Side-chain swaps in an antibody Fv against a CheW-like domain-containing protein

Target sequence: MGESGGARVVVCRVGGNRFALPVVAVREVVTSGIKARIPGAPAAVTGVVNLRGTLLTVISGAVLVGGAEPGLGGWLVVLAAFEGRVGIEVEEVEDIQIAEASEGVALLDVESLIRPLLAVGAAKG

Starting Fv: VH: QVQLQQSGAELARPGASVKLSCKASGYTFTSYDINWVKQRTGQGLEWIGEIQPPEDYTYYNEKFKGKATLTADKSSSTAYMQLSSLTSEDSAVYFCTRDAVINPRVYNLFGYWGQGTLVTVSA VL: QAVVTQESALTTSPGETVTLTCRSSTGERSKLSKFNWVQEKPDHLFTGLIGGTSNRLPGVPARFSGSLIGDKAALTITGAQTEDEAIYFCALQQFKGAVFGGGTKLTVL

Modelled complex:
């Protein structure tokens, strides 16, 4: 396809699946660290990591795309939303691409998918 | 041919503001990002920020937040940078530069450059 | 945050191979961080040379190549020519934003 370059996306891979995030929705991409478990958390919430003094909630990319269980990690995609305190764990991250080059890859609205997960303990109101 | 034509030299007093322009031609303006770079005389380069047409997303070097404001006018294929509250530290040559996309999977900053605009701030 | 360091000056001769280096203080921590190389010739004539650490931009002579050597980005000029005398800037392109090195003045005698 020609000259309509379009938005920049980050394509993530989990369990044989791929999904895309707009670059503007991603704060940074780093290697996964050691997670501390959160007893009682939803299956998608796999733990907490300390990234340079900031505690981040880790969400399984595999579960977000419909998997029953967390997949293997490797990379943590830190979101711009949630004050940078949420990351999606994925197996692999492809280079930044023009959205048209990733045709057929679902563009996830991760804020909408994740917000309910973070409110579980406080969702009494 | 990708071409970035910048506006002419500016002479300004301390405390004033100037607005620099960068007119793009030879490509679809809304398909590529524009970045701005500062070069002081005899010094290296500092990245100021980027603007992503058509939605005008901007992202700034923290050092230049409050100093530089990036805008774009897609009807004229022109990017702008306004520098406010000028001081002698703002005297420099300012460049606009466009990313290079060798193919959809290879995205690189600083591929194509304008000729620069000299800004001189003098009391 | 990141500080990008380059040799301040290098001298070579026509026909020689010269390598300029560039190192980030934080290393390449993100999978998406890349090094870019830009040439400045007199009267503020800037030309992009290398993007994505190793990708030669269109129109750039084949004698220019980019690579990683250990934790450093490298710009190699194989068979330097007198017109290659210039200042070469390395830029660390982070996921968002960029940091320039101080530039290397290459003299070709």
């Amino acid at each position: 396809m020609g000259e309509s370059g379009g938005a920049r996306v980050v394509v993530c891979r989990v369990g044989g699946n791929r999904f895309a995030l707009p670059v503007v929705a991603v704060r940074e991409v780093v290697t996964s660290g050691i997670k501390a478990r959160i007893p009682g958390a939803p299956a998608a919430v796999t733990g907490v990591v300390n990234l340079r003094g900031t505690l981040l909630t880790v969400i399984s990319g595999a579960v977000l795309v419909g998997g029953a269980e967390p997949g293997l990690g490797g990379w943590l995609v830190v979101l711009a939303a949630f004050e940078g305190r949420v990351g999606i764990e994925v197996e692999e991250v492809e280079d930044i691409q023009i959205a048209e080059a990733s045709e057929g890859v679902a563009l996830l609205d991760v804020e909408s998918l994740i917000r309910p997960l973070l409110a579980v303990g406080a969702a009494k109101g | 041919q990708v071409q970035l034509q910048q506006s002419g030299a500016e002479l300004a007093r301390p405390g004033a503001s100037v607005k620099l322009s960068c007119k793009a031609s030879g490509y679809t303006f809304t398909s590529y990002d524009i970045n701005w770079v500062k070069q002081r005389t005899g010094q290296g380069l500092e990245w100021i920020g980027e603007i992503q047409p058509p939605e005008d997303y901007t992202y700034y070097n923290e050092k230049f937040k409050g100093k530089a404001t990036l805008t774009a006018d897609k009807s004229s294929s022109t990017a702008y940078m306004q520098l406010s509250s000028l001081t002698s530290e703002d005297s420099a040559v300012y460049f606009c530069t466009r990313d290079a996309v060798i193919n959809p999977r290879v995205y690189n900053l600083f591929g194509y450059w304008g000729q620069g605009t000299l800004v001189t701030v003098s009391a | 945050q990141a500080v990008v360091t380059q040799e301040s000056a290098l001298t070579t001769s026509p026909g020689e191979t010269v390598t300029l280096t560039c190192r980030s203080s934080t290393g390449e921590r993100s999978k998406l961080s890349k090094f870019n190389w830009v040439q400045e010739k007199p009267d503020h004539l800037f030309t992009g040379l290398i993007g994505g650490t190793s990708n030669r931009l269109p129109g750039v002579p084949a004698r220019f190549s980019g690579s990683l050597i250990g934790d450093k980005a490298a710009l190699t000029i194989t068979g330097a020519q007198t017109e290659d005398e210039a200042i070469y800037f390395c830029a660390l392109q982070q996921f968002k934003g960029a940091v320039f090195g101080g530039g290397t003045k290459l003299t070709v005698l």

The site on the CheW-like domain-containing protein combined a hydrophobic surface (V10, V23, V24, V26, V29, V93, I96) with charged residues such as R8, E92 and E94. Antibody residues are labelled heavy or light and numbered sequentially along each chain; unlabelled residues belong to the target. All structures and outcomes here were computed predictions, and none was measured. Each candidate was built on and compared with the reference, the best design up to that point.

Candidate 1 carried heavy R105K and heavy Y107S, both in CDR-H3. The arginine had formed a salt bridge with E94 and touched Q97, close to the like-charged R18, while the tyrosine lay against R8. Predicted binding deteriorated. No reliable pose emerged, leaving lysine's shorter reach and the missing aromatic ring as possible causes.

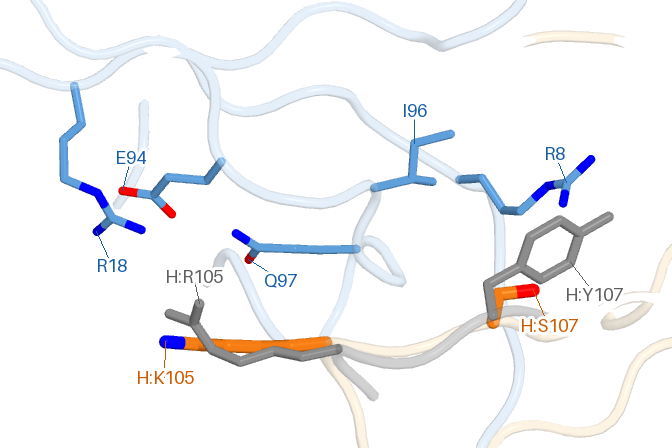
Heavy R105K and Y107S near target R8, E94 and Q97, with old side chains gray, new ones orange and target residues blue. Here and below, any dashes link polar atoms that lie close in one sampled model; the description keeps to bonds found in a majority of the models.

Candidate 2 combined heavy R105N, at the partner of E94, with light F95N in CDR-L3, where phenylalanine had contacted V10, V23, V26, R27 and I96. It was predicted to underperform the reference by a wide margin. The complex could not be modelled confidently; a small polar amide probably suited this largely hydrophobic patch poorly.

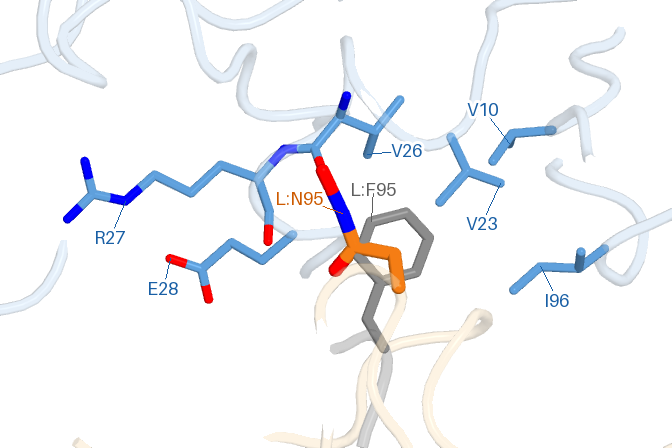
Light F95N with target V10, V23, V26 and I96.

Candidate 3 carried heavy Y32D, heavy Y107S and light K96Q. The first tyrosine had grazed R8, the second had rested on it, and the lysine had touched V23 and hydrogen-bonded to the V26 backbone. Computed binding was much lower. There was no dependable structure to explain why, although heavy Y107S had now appeared in two losses.

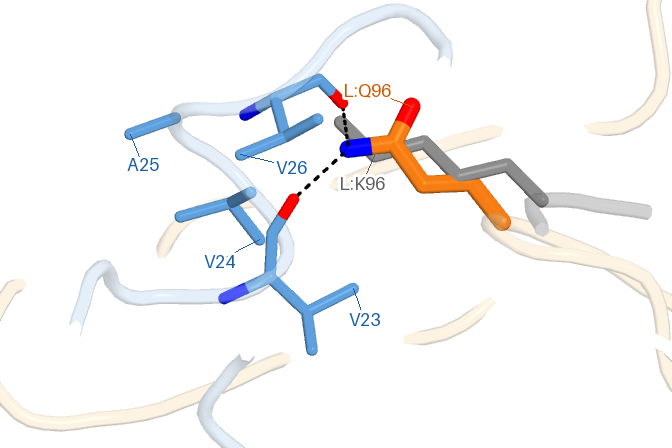
Light K96Q with target V23, V24 and V26.

Candidate 4 paired heavy S31K in CDR-H1, where serine had only brushed G5 and R8, with light F95L on the hydrophobic patch. Predicted binding came out stronger, and this became the reference. Heavy K31 lay against G5, made a backbone hydrogen bond with G6 and formed a salt bridge with E100. Light L95 contacted V23, V26, E28 and I96. Added heavy-chain contacts with preserved hydrophobic packing may explain the gain, though neither swap was tested alone.

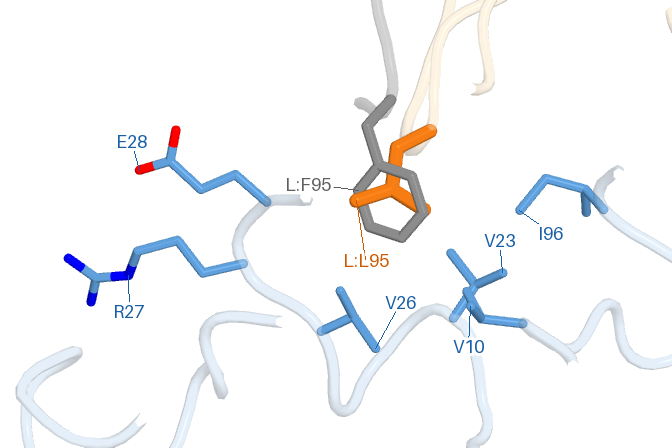
Light F95L with target V23, V26, E28 and I96.

Candidate 5 carried heavy Y32F, D33N and Q52L. The tyrosine had lightly touched G5, the aspartate had paired with R8, and the glutamine had skimmed V24. The swaps made a better predicted binder and were carried forward. Heavy F32 settled against E3, S4 and G5, whereas heavy N33 and heavy L52 only grazed R8 and V24, respectively. Heavy E55 gained contact with A7 and V24, and heavy R98 a salt bridge with E3. A closer fit to the target's N-terminal loop plausibly outweighed the lost charge pair.

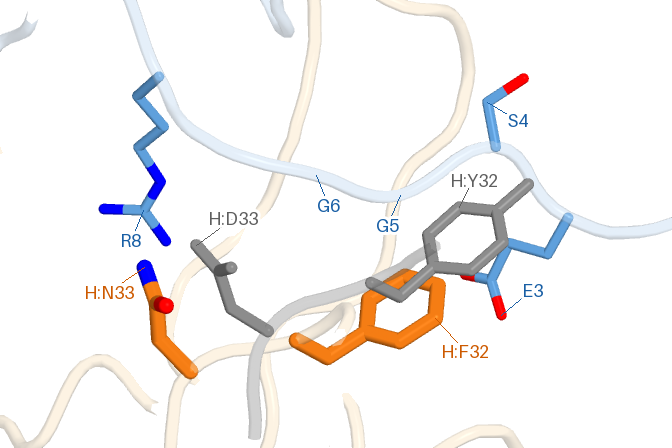
Heavy Y32F and D33N with target E3, S4, G5 and R8.

Candidate 6 introduced heavy A100K, light L32F and light L95W. The alanine had brushed E3; light L32 had contacted V10, V29, V93, D95 and I96, and light L95 the neighbouring patch around V26. Modelled association was strongly disfavored relative to the reference. No trustworthy pose was found, but the larger rings may have crowded surfaces that leucine fitted.

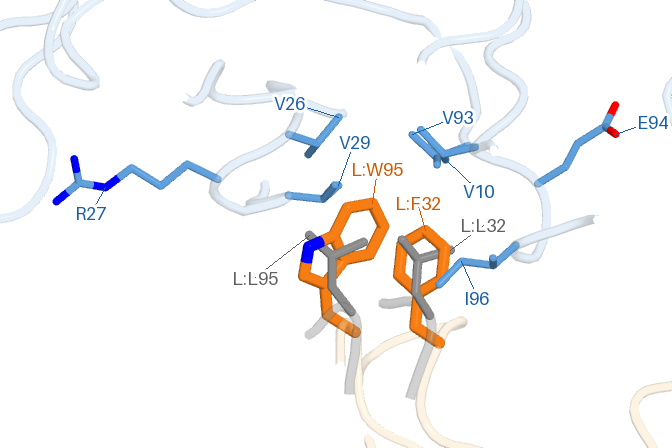
Light L95W and L32F with target V10, V26, V29 and I96.

Candidate 7 changed the same two packed leucines through light L32N and L95V. Predicted binding declined. Light N32 kept only glancing contacts, and light V95 touched V26 and V29 but no longer packed against V23, E28 or I96. Light K96 gained V24, which apparently did not offset the thinner hydrophobic packing.

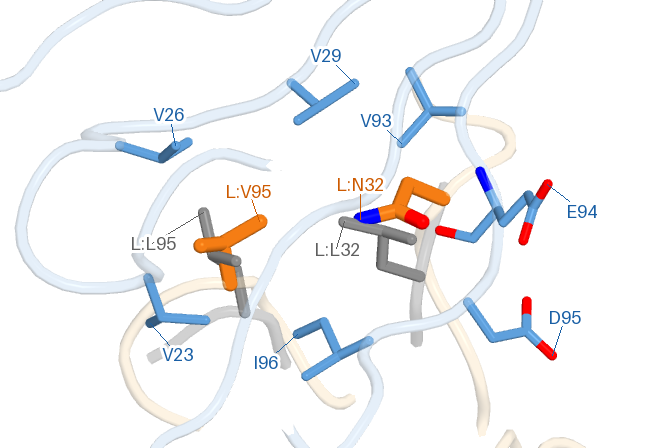
Light L95V and L32N with target V26, V29, V93 and I96.

Candidate 8 carried heavy P104S, heavy Y107G and light K96L. The proline had touched A101 and shared a backbone hydrogen bond with I98, the tyrosine had covered R8 and I96, and the lysine had engaged V23 and the V26 backbone. In the prediction it fell far short of the reference. Heavy S104 scarcely reached its partners and heavy G107 had none, while light L96 met V23 and V24 without the hydrogen bond. Heavy E55 lost A7 and V24, although heavy L52 gained A7. The losses probably added up.

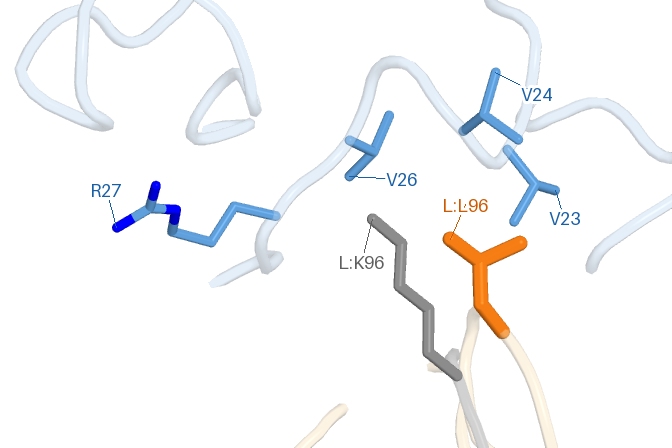
Light K96L with target V23, V24 and V26.

Candidate 9 introduced heavy P53L and V106Y at positions that had lacked stable target contact. Computed binding was higher, and it became the reference. Heavy L53 still made no lasting contact, heavy Y106 grazed D95, and heavy P54 gained A7. Meanwhile heavy Y107 lost I96, light L95 lost V23, and light K96 lost its bond to V26. These contacts did not explain the gain; altered loop shape was one possibility.

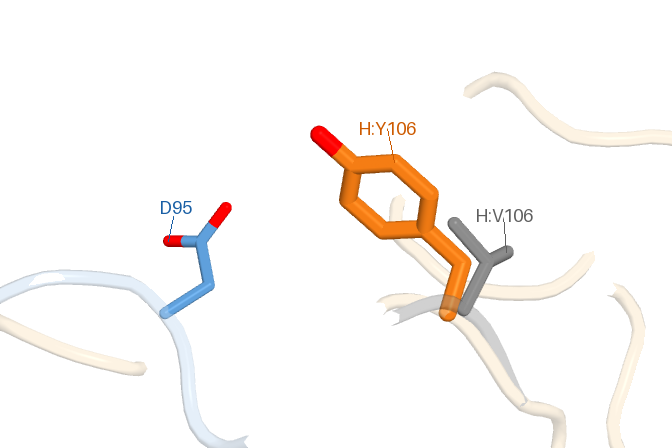
Heavy V106Y with target D95.

Candidate 10 carried heavy E55D, heavy A100I and light S30N. The glutamate had touched A7 and V24 and hydrogen-bonded to the R8 backbone, the alanine had skimmed E3, and the serine had no regular partner. Predicted binding came out much weaker. None of the new residues held the target. Heavy K31 and heavy N33 gained N-terminal contacts, but heavy P54 lost A7, and the salt bridges from heavy R98 to E3 and heavy D99 to R8 disappeared. The shorter acid or the bulkier isoleucine may have disturbed this network.

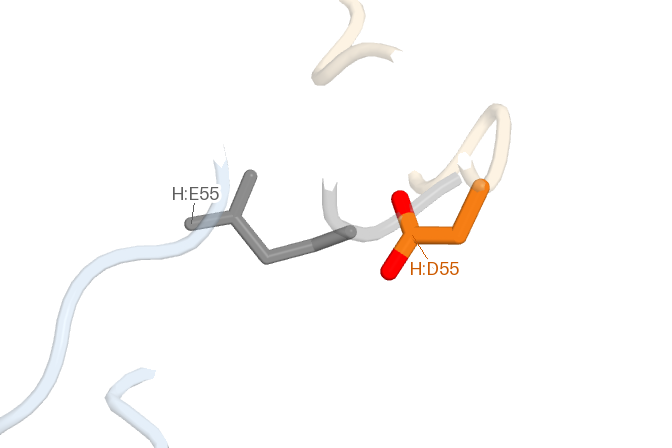
Heavy E55D, with the old binder laid onto the new pose and no target residue close enough to draw.

Candidate 11 combined heavy Y27G, Y57L and R105S. These residues had respectively grazed M1, rested on V24, and engaged E94 and Q97. The swaps made a poorer predicted binder. Heavy G27 lost contact, heavy L57 retained V24, and heavy S105 only brushed I96 and Q97. Losing the E94 salt bridge may have mattered more than the packing gained by heavy Y107 and light L95.

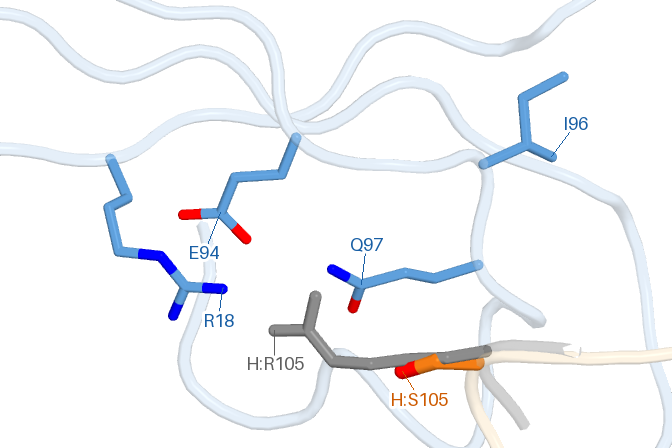
Heavy R105S with target R18, E94, I96 and Q97.

Candidate 12 carried heavy P54W, heavy E55G and light K31M. The proline had touched G6 and A7, and the glutamate A7, V24 and the R8 backbone. The lysine had lain along V29, W75 and V93 and paired with E92. Modelled association was heavily disfavored. Heavy W54 kept the proline's partners, heavy G55 had none, and light M31 retained only W75. New contacts from heavy Y59 to V24 and heavy Y107 to I96 apparently could not replace those of the two charged side chains.

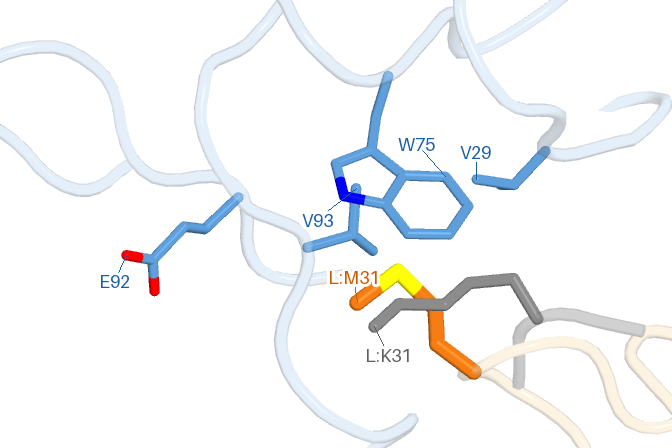
Light K31M with target V29, W75, E92 and V93.

Candidate 13 introduced light R29G, S30N and K96R. Only the lysine had been in steady contact, against R27. Predicted binding remained comparable, and the reference was kept. Light R96 hydrogen-bonded to the V24 and V26 backbones without evident net benefit. Light G29 and light N30 stayed unengaged, suggesting that the heavy-chain swaps had driven the loss in candidate 10.

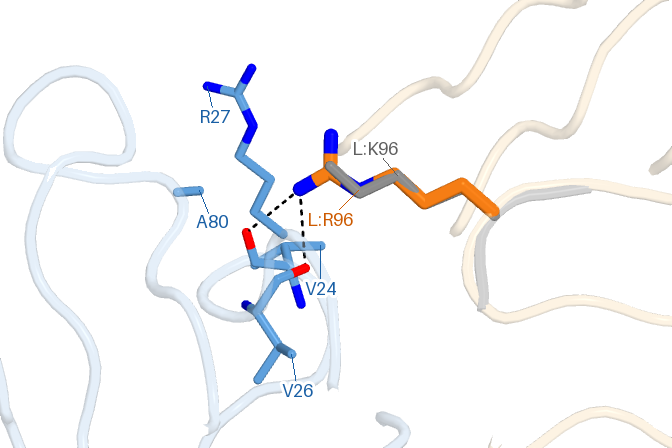
Light K96R with target V24, V26 and R27.

Candidate 14 paired heavy R98Y, at the salt bridge to E3, with light L95V, where leucine had contacted V26. It was predicted to underperform the reference badly. The pose shifted, and heavy Y98 found no stable partner. Heavy K31 lost its bond to G6, and heavy F32 lost E3 and S4, despite some gains nearby. Because light V95 met V23, V26 and I96, a loosened hold on the N-terminal loop seemed the likelier cause.

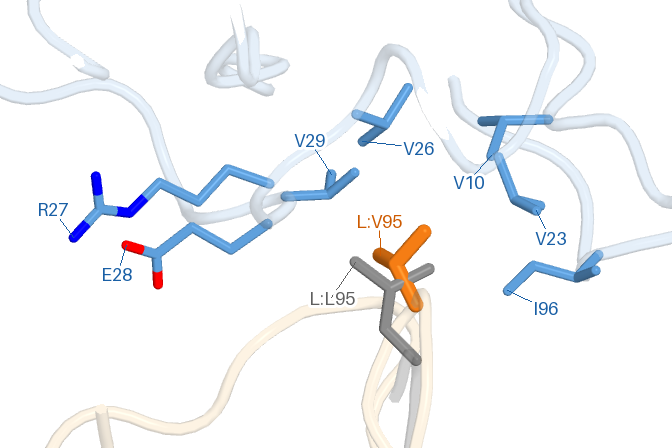
Light L95V with target V23, V26 and I96.

Candidate 15 combined heavy P104G with light K96R, replacing a proline that had engaged I98 and A101 and a lysine that had touched R27. Computed binding held steady, leaving the reference unchanged. Heavy G104 kept the I98 backbone bond but lost A101, and light R96 again bonded to V24 and V26. Heavy R105 and heavy Y107 gained hydrogen bonds, while heavy V101 lost packing against E3 and I98, so the changes may have cancelled.

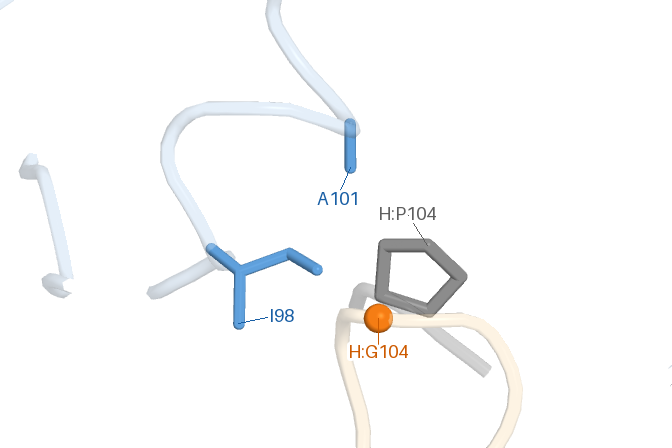
Heavy P104G with target I98 and A101.

The best design overall was candidate 9, carrying heavy S31K, Y32F, D33N, Q52L, P53L and V106Y together with light F95L. It was predicted to bind far better than the starting Fv, with a confidently modelled interface.

Final Fv: VH: QVQLQQSGAELARPGASVKLSCKASGYTFTKFNINWVKQRTGQGLEWIGEILLPEDYTYYNEKFKGKATLTADKSSSTAYMQLSSLTSEDSAVYFCTRDAVINPRYYNLFGYWGQGTLVTVSA VL: QAVVTQESALTTSPGETVTLTCRSSTGERSKLSKFNWVQEKPDHLFTGLIGGTSNRLPGVPARFSGSLIGDKAALTITGAQTEDEAIYFCALQQLKGAVFGGGTKLTVL

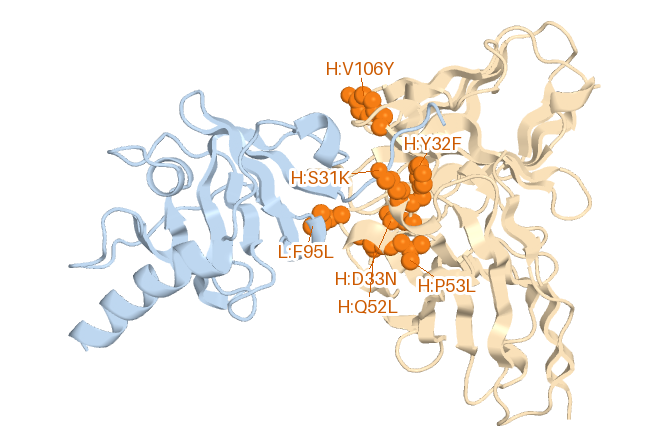
The whole final complex, with the target pale blue, the binder pale orange and side chains that differ from the start as orange spheres.

Because swaps always came in groups, preferences at single positions remained inferences. On the hydrophobic surface, the predictions favored leucine at light 32 and light 95, flanked by light K31 paired with E92 and light K34 with D95. Along the target's N-terminal segment they favored backbone bonding by heavy K31, an aromatic ring at heavy 32 and the long acid heavy E55, with heavy R98 facing E3 and the acidic heavy E50 and heavy D99 facing R8. In CDR-H3 they also favored heavy R105 against E94, heavy Y107 over R8, and a backbone bond from heavy 104 to I98, which either proline or glycine supplied. Light 29 and light 30 tolerated change, and light 96 accepted arginine. The predictions disfavored combinations that put polar residues or larger rings in the two leucine positions, shortened light 95 to valine, enlarged heavy A100, trimmed heavy E55 or heavy Y107, or replaced the basic partners of E3, E92 and E94.